Designing a nanobody against a VOC family protein

The target is a VOC family protein from Micropruina sp., or possibly one domain of it.

Target sequence: MQLHHVQVIMPTGGDDGARAFWRDAVGLTEVTPPPELAGRPVRWFRAFDSSGAITLEVHVLADEQFVPARMAHPAILVDSVATLETLGERIASAGFELSWAQRTSFAGYQRFHCWDAFGNRVEVMTPTQ

The starting binder is a nanobody of 121 residues: QVQLVESGGGLVQAGGSLRLSCAASGFTISRSYVWWYRQAPGKEREWVAAILVRTGYTWYADSVKGRFTISRDNAKNTVYLQMNSLKPEDTAVYYCNVMRILEDDSTADYWGQGTQVTVSA

Backbone model:
């Protein structure tokens, strides 16, 4: 089994906040959803490896009743501590809340937690061995 | 004790303006996300605007973009919603909601009691 995508929720009208976090800070590419899903209130973001294969897909769906989850979050792997630090600096410099408080509390990894424009929690981590 | 108090609601004619306040006590709002929601009679609560207090980043629902402006005053521990060009459709109880990121990275949500806004035709 492999994870195909994760869906995160935003308030109606949150598109610019979703782009500010996922496209501009995290560095994902915004893509157009398939035609059969056109007109749905969702934004799609992807990461690619050097071969052009999709390595991460995030769907940000608008919901009029949006409330951020208290604990549920995706965890995103990156390939090195250097990438983790560069990405963490970029997200924090973009003005999103970010915490290194749990950087080493998961044996075999380094990580940070951050929160998007709407209070959704996101974890980013890398193996250290 | 954490409290949130909304104020500034009232009756206004269409095209008028109001400024709502959300004053926090018992914590400093600087590490908080603040949202304004509204609920009209018989309808579900809907999101209106958001601010990340530390950075000043703001977002708005499409129905209020260009008419409403959210802002903060950290010295007064208060967030504001400036509502211009008001329409009868803006009639609702307006609530502030604060999501606080605690020192252990856990989160806590707080809601105010709401303030009534009524826009007459």
């Amino acid at each position: 089994m492999q994870l195909h995508h994760v869906q995160v929720i935003m308030p109606t009208g949150g598109d610019d906040g979703a782009r500010a976090f996922w496209r501009d800070a995290v560095g994902l590419t915004e893509v157009t959803p398939p035609p059969e899903l056109a007109g749905r209130p969702v934004r799609w973001f992807r990461a690619f490896d050097s071969s052009g294969a999709i390595t991460l897909e995030v769907h940000v769906l608008a919901d009029e009743q949006f409330v951020p989850a208290r604990m549920a979050h995706p965890a995103i792997l990156v390939d090195s501590v250097a990438t983790l630090e560069t990405l963490g600096e970029r997200i924090a410099s973009a003005g999103f809340e970010l915490s290194w408080a749990q950087r080493t509390s998961f044996a075999g990894y380094q990580r940070f937690h951050c929160w998007d424009a709407f209070g959704n929690r996101v974890e980013v981590m890398t193996p250290t061995q | 004790q954490v409290q949130l108090v909304e104020s500034g609601g009232g009756l206004v004619q269409a095209g008028g303006s109001l400024r709502l306040s959300c004053a926090a006590s018992g914590f400093t709002i600087s590490r908080s996300y603040v949202w304004w929601y509204r609920q009209a009679p018989g309808k579900e609560r809907e999101w209106v605007a958001a601010i990340l207090v530390r950075t000043g980043y703001t977002w708005y629902a499409d129905s209020v973009k260009g008419r409403f402006t959210i802002s903060r005053d950290n010295a007064k521990n208060t967030v504001y919603l400036q509502m211009n060009s008001l329409k009868p459709e803006d009639t609702a109880v307006y609530y502030c909601n604060v999501m606080r990121i605690l020192e252990d990275d856990s989160t806590a949500d707080y809601w105010g009691q709401g303030t009534q806004v009524t826009v007459s035709a």

The site takes in the target's loops around P11, F66 and E97, the helix carrying D16, and the stretch from W115 to R121. Numbering is sequential along each chain, not by an antibody scheme. All structures here are modelled, and every outcome is a prediction rather than a measurement.

1. Problem: The binder's Y57, in CDR2, rests on target F96, while D109 in CDR3 has no steady contact. What does Y57T/D109N do? Solution: The mutant ranks higher than the start and becomes the running best. T57 grazes target A94 and G95, and N109 grazes V67 and P68. Such faint contacts do not explain the gain, and neither change can be credited alone.

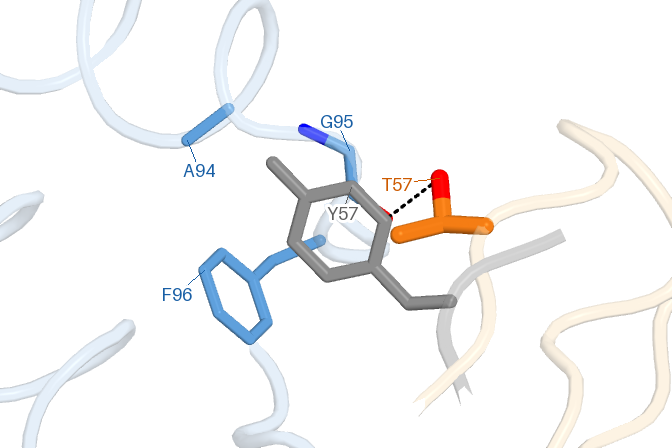
Y57T beside target A94, G95 and F96, with the old side chain gray, the new one orange and target residues blue. Throughout, dashed lines are the polar contacts of just the one model drawn; the text follows the consensus of the predictions, so the two can differ.

2. Problem: In CDR2, T55 only brushes target G95. How does T55N compare with the running best? Solution: Predicted binding is improved, and the change is kept. N55 hydrogen-bonds to the backbone of G95. Glycine leaves its backbone accessible, and the longer amide side chain probably reaches it more easily than threonine does.

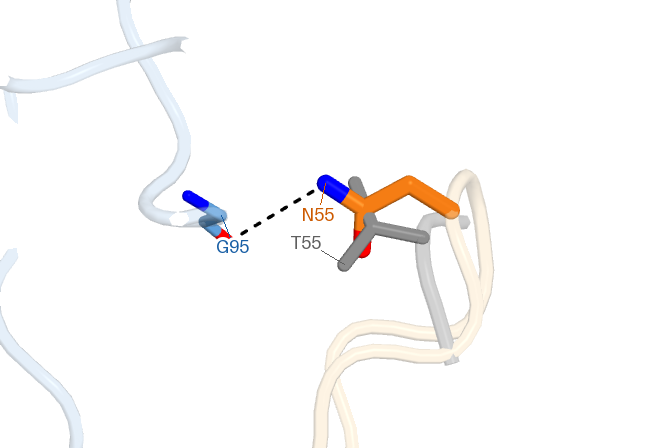
T55N beside target G95.

3. Problem: In CDR3, I101 lies against target E97 and W115, and A108 has no steady partner. What follows from I101F/A108D? Solution: This mutant ranks far better, and both changes carry forward. F101 touches the same residues as isoleucine did, while D108 forms a salt bridge with target R70. Nearby, the binder's T107 gains backbone hydrogen bonds with R70, and its S106 meets target M71. The new foothold may explain the gain, though this mutant cannot separate the changes.

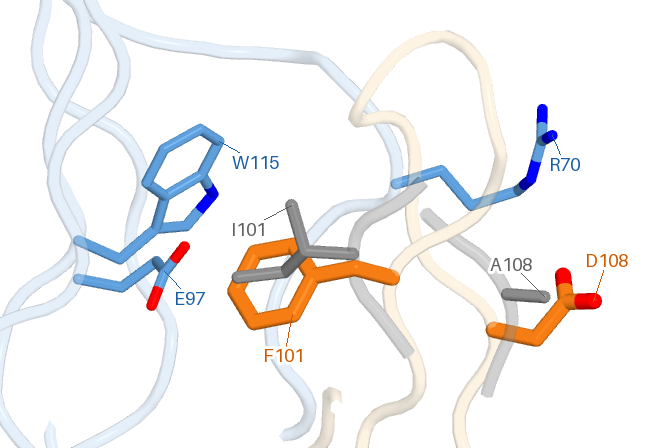
I101F/A108D with target R70, E97 and W115.

4. Problem: In CDR1, R31 forms a salt bridge with target E97. Its neighbour Y33 hydrogen-bonds to the backbone of target E97, W115 and D116, and packs against these and A117. How does R31N/Y33K fare? Solution: It ranks far lower, so the running best stands. The model cannot place the binder with confidence, leaving no new contacts to read. Losing the salt bridge, the tyrosine or both could be responsible.

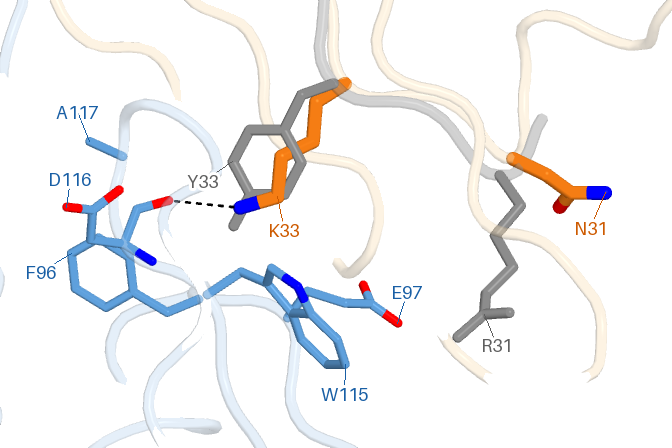
R31N/Y33K with target F96, E97, W115, D116 and A117.

5. Problem: L52 in CDR2 sits against target F96 and E97, and R100 in CDR3 makes no lasting contact. Where does L52N/R100E rank? Solution: It ranks higher and becomes the running best. N52 hydrogen-bonds to E97 and the backbone of G95, which suggests that an amide suits this polar edge better than leucine. E100 still has no steady partner but may contribute indirectly. The gain comes despite losing the S106 contact with target M71 and the backbone-to-backbone bond between T107 and target R70.

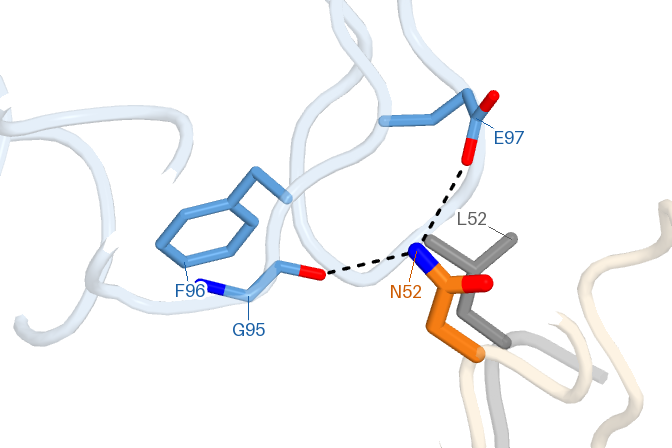
L52N beside target G95, F96 and E97.

6. Problem: The binder's Y33 bonds to the backbone of target E97, W115 and D116, and its ring lies against E97, W115 and G119. What is the effect of Y33Q? Solution: Predicted binding is greatly reduced, and tyrosine stays. Q33 bonds to the backbone of target D116 and A117, but the ring's packing is gone. Hydrogen bonding alone appears insufficient here. The salt bridge from D108 to target R70, which had lapsed in the running best, returns without rescuing the mutant.

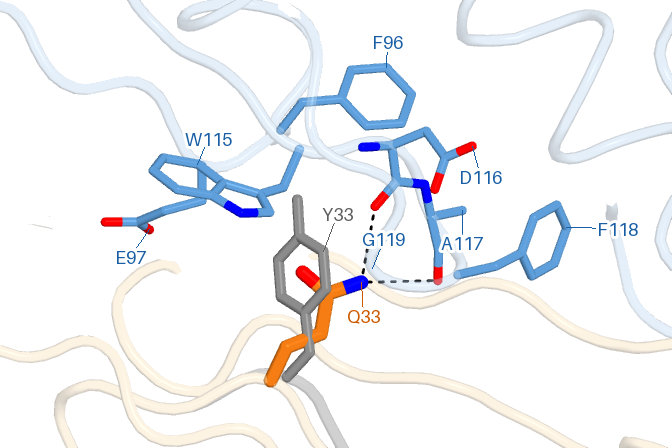
Y33Q with target E97 and the stretch from W115 to G119.

7. Problem: F101 in CDR3 contacts target E97 and W115. What happens with F101I, which restores the starting residue? Solution: The ranking is about level, and F101 is retained. Isoleucine covers the same target residues, so an aromatic ring seems unnecessary. This points to A108D as the likelier source of the gain in mutant 3, even though its salt bridge does not persist.

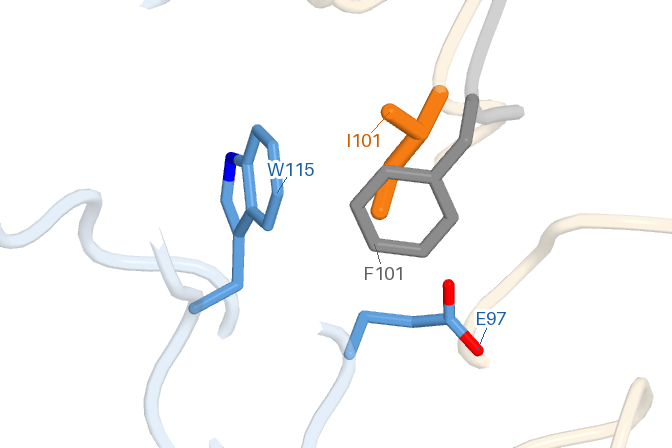
F101I beside target E97 and W115.

8. Problem: The same F101, against target E97 and W115, can also give way to a flexible, unbranched side chain. How does F101M compare? Solution: Predicted binding is essentially unchanged, as is the running best. M101 lies against the same pair. The broad face of W115 apparently accepts hydrophobic partners of several shapes.

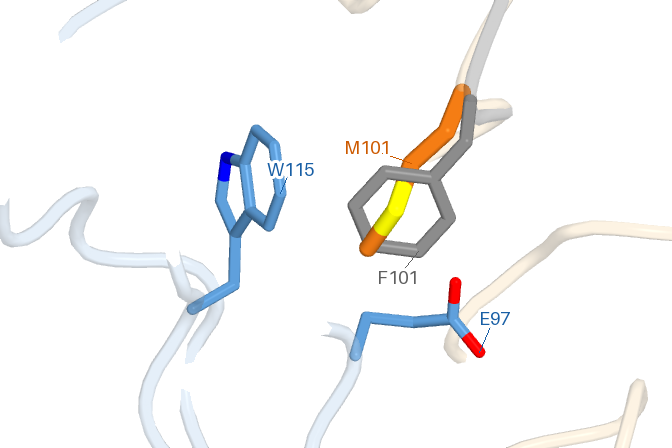
F101M beside target E97 and W115.

9. Problem: R54 in CDR2 packs against target E97 and forms a salt bridge with it, while F101 touches E97 and W115. What does R54N/F101Y do? Solution: The mutant ranks worse and is set aside. N54 still touches E97, but through a neutral hydrogen bond, and Y101 keeps the phenylalanine's contacts. The lost charge pairing is a plausible cause, although a cost from the added hydroxyl cannot be excluded.

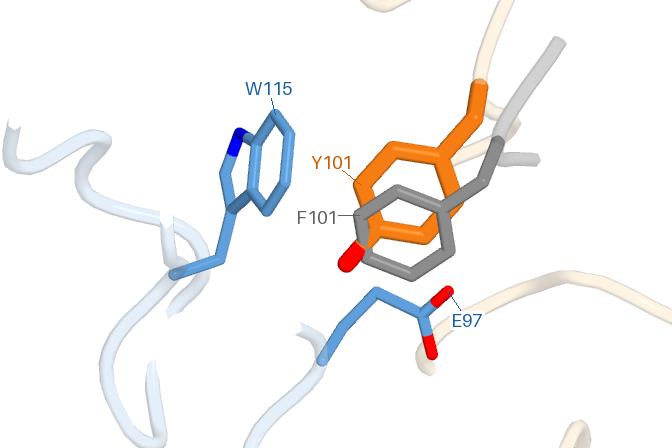
F101Y beside target E97 and W115.

10. Problem: N52 in CDR2 hydrogen-bonds to target E97 and the G95 backbone, and F101 rests on E97 and W115. Where does N52V/F101Y land? Solution: By the model, it is far less likely to bind, so neither change is kept. V52 touches E97 but cannot replace the amide's hydrogen bonds, and the binder's R31 loses its salt bridge to E97. Y101 packs as before. The larger drop than in mutant 9, which shares F101Y, suggests that the amide at 52 matters.

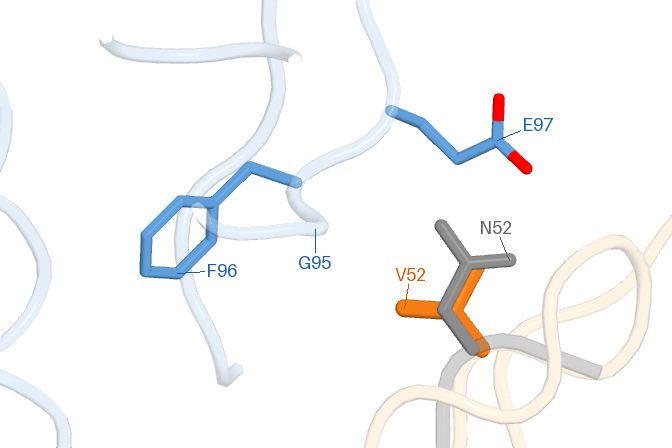
N52V beside target G95, F96 and E97.

11. Problem: W35 in CDR1 bonds to the backbone of target A117 and lies against F118 and G119. What comes of W35T? Solution: It ranks about the same, and the running best keeps W35. T35 has no steady contact, while the binder's Y33 gains packing against target D116 and A117. That may compensate, or the tryptophan may contribute less than its size suggests.

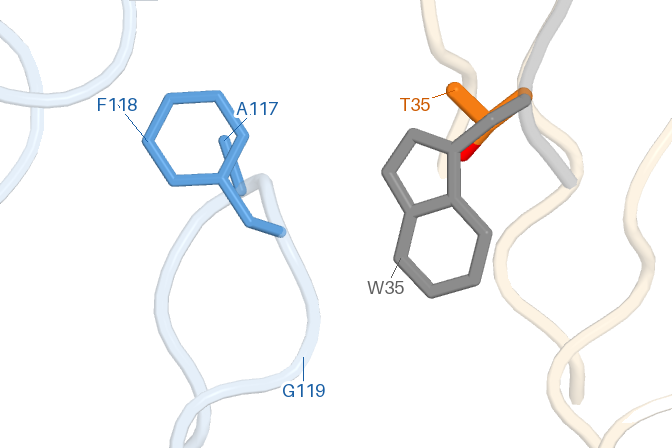
W35T with target A117, F118 and G119.

12. Problem: S106 in CDR3 has no steady contact in the running best. How does S106R fare? Solution: Predicted binding is about unchanged, and serine stays. R106 finds no lasting partner either, which probably explains why the added size and charge matter little.

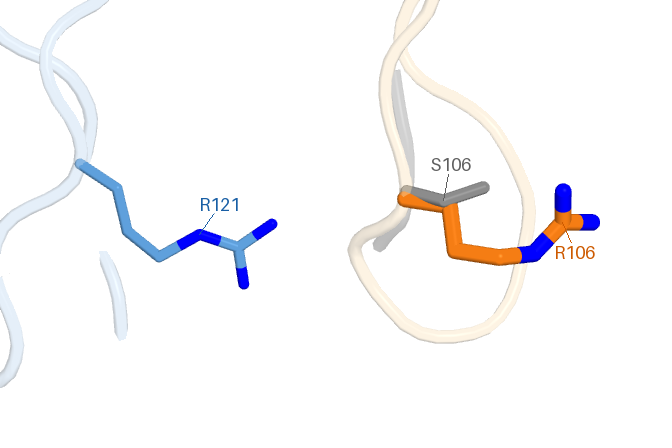
S106R with target R121.

13. Problem: D105 in CDR3 hydrogen-bonds to target S99, touches W115 and bonds through its own backbone to R121. What is the effect of D105Y? Solution: The mutant ranks roughly level and is not adopted. Y105 hydrogen-bonds to target E97 and packs against E97, S99 and W115. The new contacts seem to offset the lost bonds to S99 and R121.

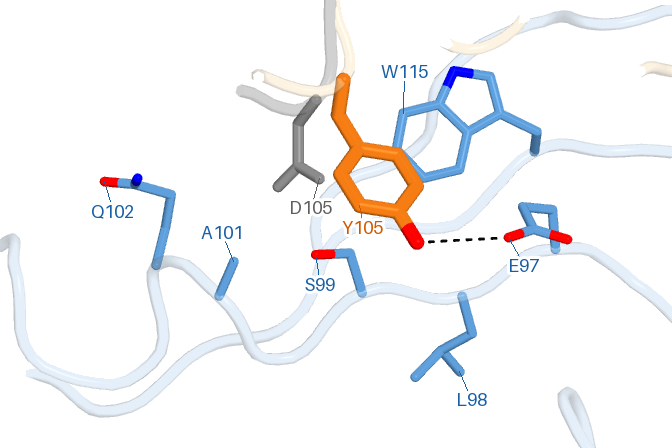
D105Y with target E97, S99, W115 and nearby residues.

14. Problem: In CDR2, A50 grazes target A117, and R54 pairs with target E97. What follows from A50D/R54D? Solution: It ranks far worse, leaving the running best in place. D54 puts a negative charge close to E97, probably turning attraction into repulsion, which fits the decline in mutant 9. D50 brings another charge to the edge of the nonpolar A117 and F118, and the binder's W35 loses its bond to A117. Either change could contribute.

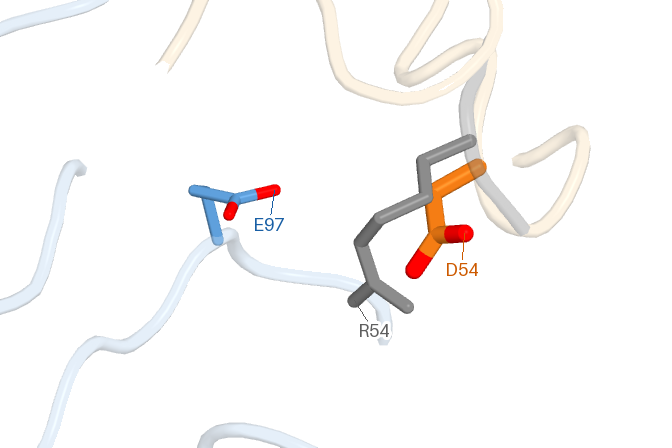
R54D beside target E97.

15. Problem: Y33 in CDR1 bonds to the backbone of target E97, W115 and D116 and packs on E97, W115 and G119, while S106 has no steady partner. How does Y33W/S106E compare? Solution: Predicted binding is sharply reduced, and the mutant is dropped. W33 lies against target F96, E97 and A117 without the tyrosine's hydrogen bonds, and E106 only brushes R121. Since position 106 tolerates arginine, Y33W is the likelier cause, though it is not tested alone. Together with Y33Q, this suggests that the spot needs both ring and hydroxyl.

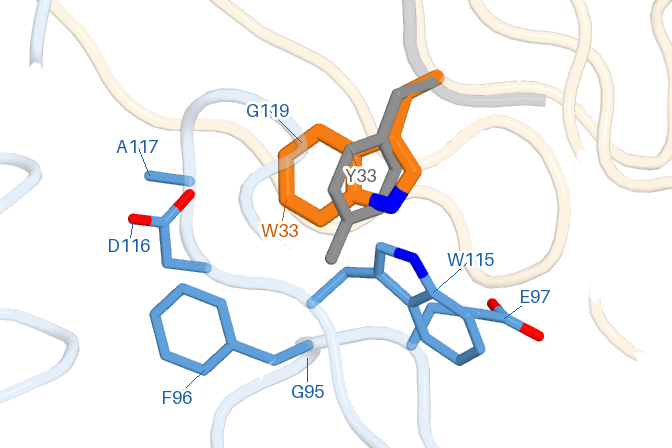
Y33W with target G95 to E97, W115 to A117, and G119.

The best design overall is mutant 5, which ranks far higher than the start and has a confidently modelled interface. It carries L52N/T55N/Y57T/R100E/I101F/A108D/D109N.

Final sequence: QVQLVESGGGLVQAGGSLRLSCAASGFTISRSYVWWYRQAPGKEREWVAAINVRNGTTWYADSVKGRFTISRDNAKNTVYLQMNSLKPEDTAVYYCNVMEFLEDDSTDNYWGQGTQVTVSA

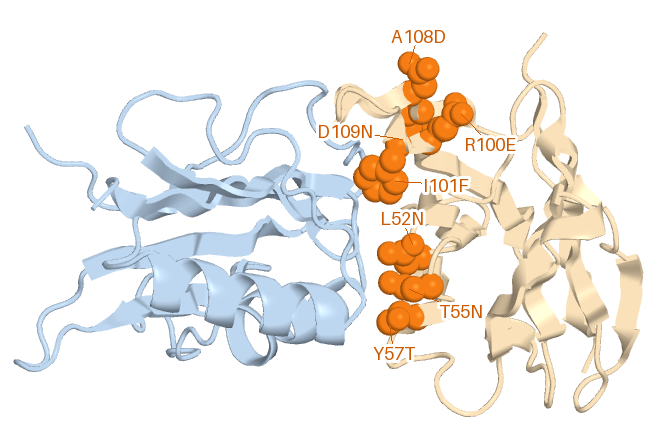
The final complex, with the target pale blue, the binder pale orange and side chains that differ from the start as orange spheres.

The predictions favor a binder built around target E97 and the neighbouring stretch from W115 to G119. The clearest preference is tyrosine at binder position 33, whose ring packs there while its hydroxyl can reach the target's backbone. Around E97, they favor the positive charges of R31 and R54, though neither is tested alone. Asparagines at 52 and 55 suit the exposed backbone of target G95.

Binder position 101 accepts phenylalanine, isoleucine or methionine against target W115. Aspartate at 108 is probably worth keeping, although its salt bridge to target R70 is absent from the final model. Positions 35, 105 and 106 each tolerate the very different side chain tried alone there. The binder's W47 and W59 cover target F118 and F96 respectively, but their importance is untested.

The predictions argue against replacing Y33 and, less firmly because the changes come in pairs, against a nonpolar residue at 52, an acid at 50, or a neutral or acidic residue at 54 facing target E97.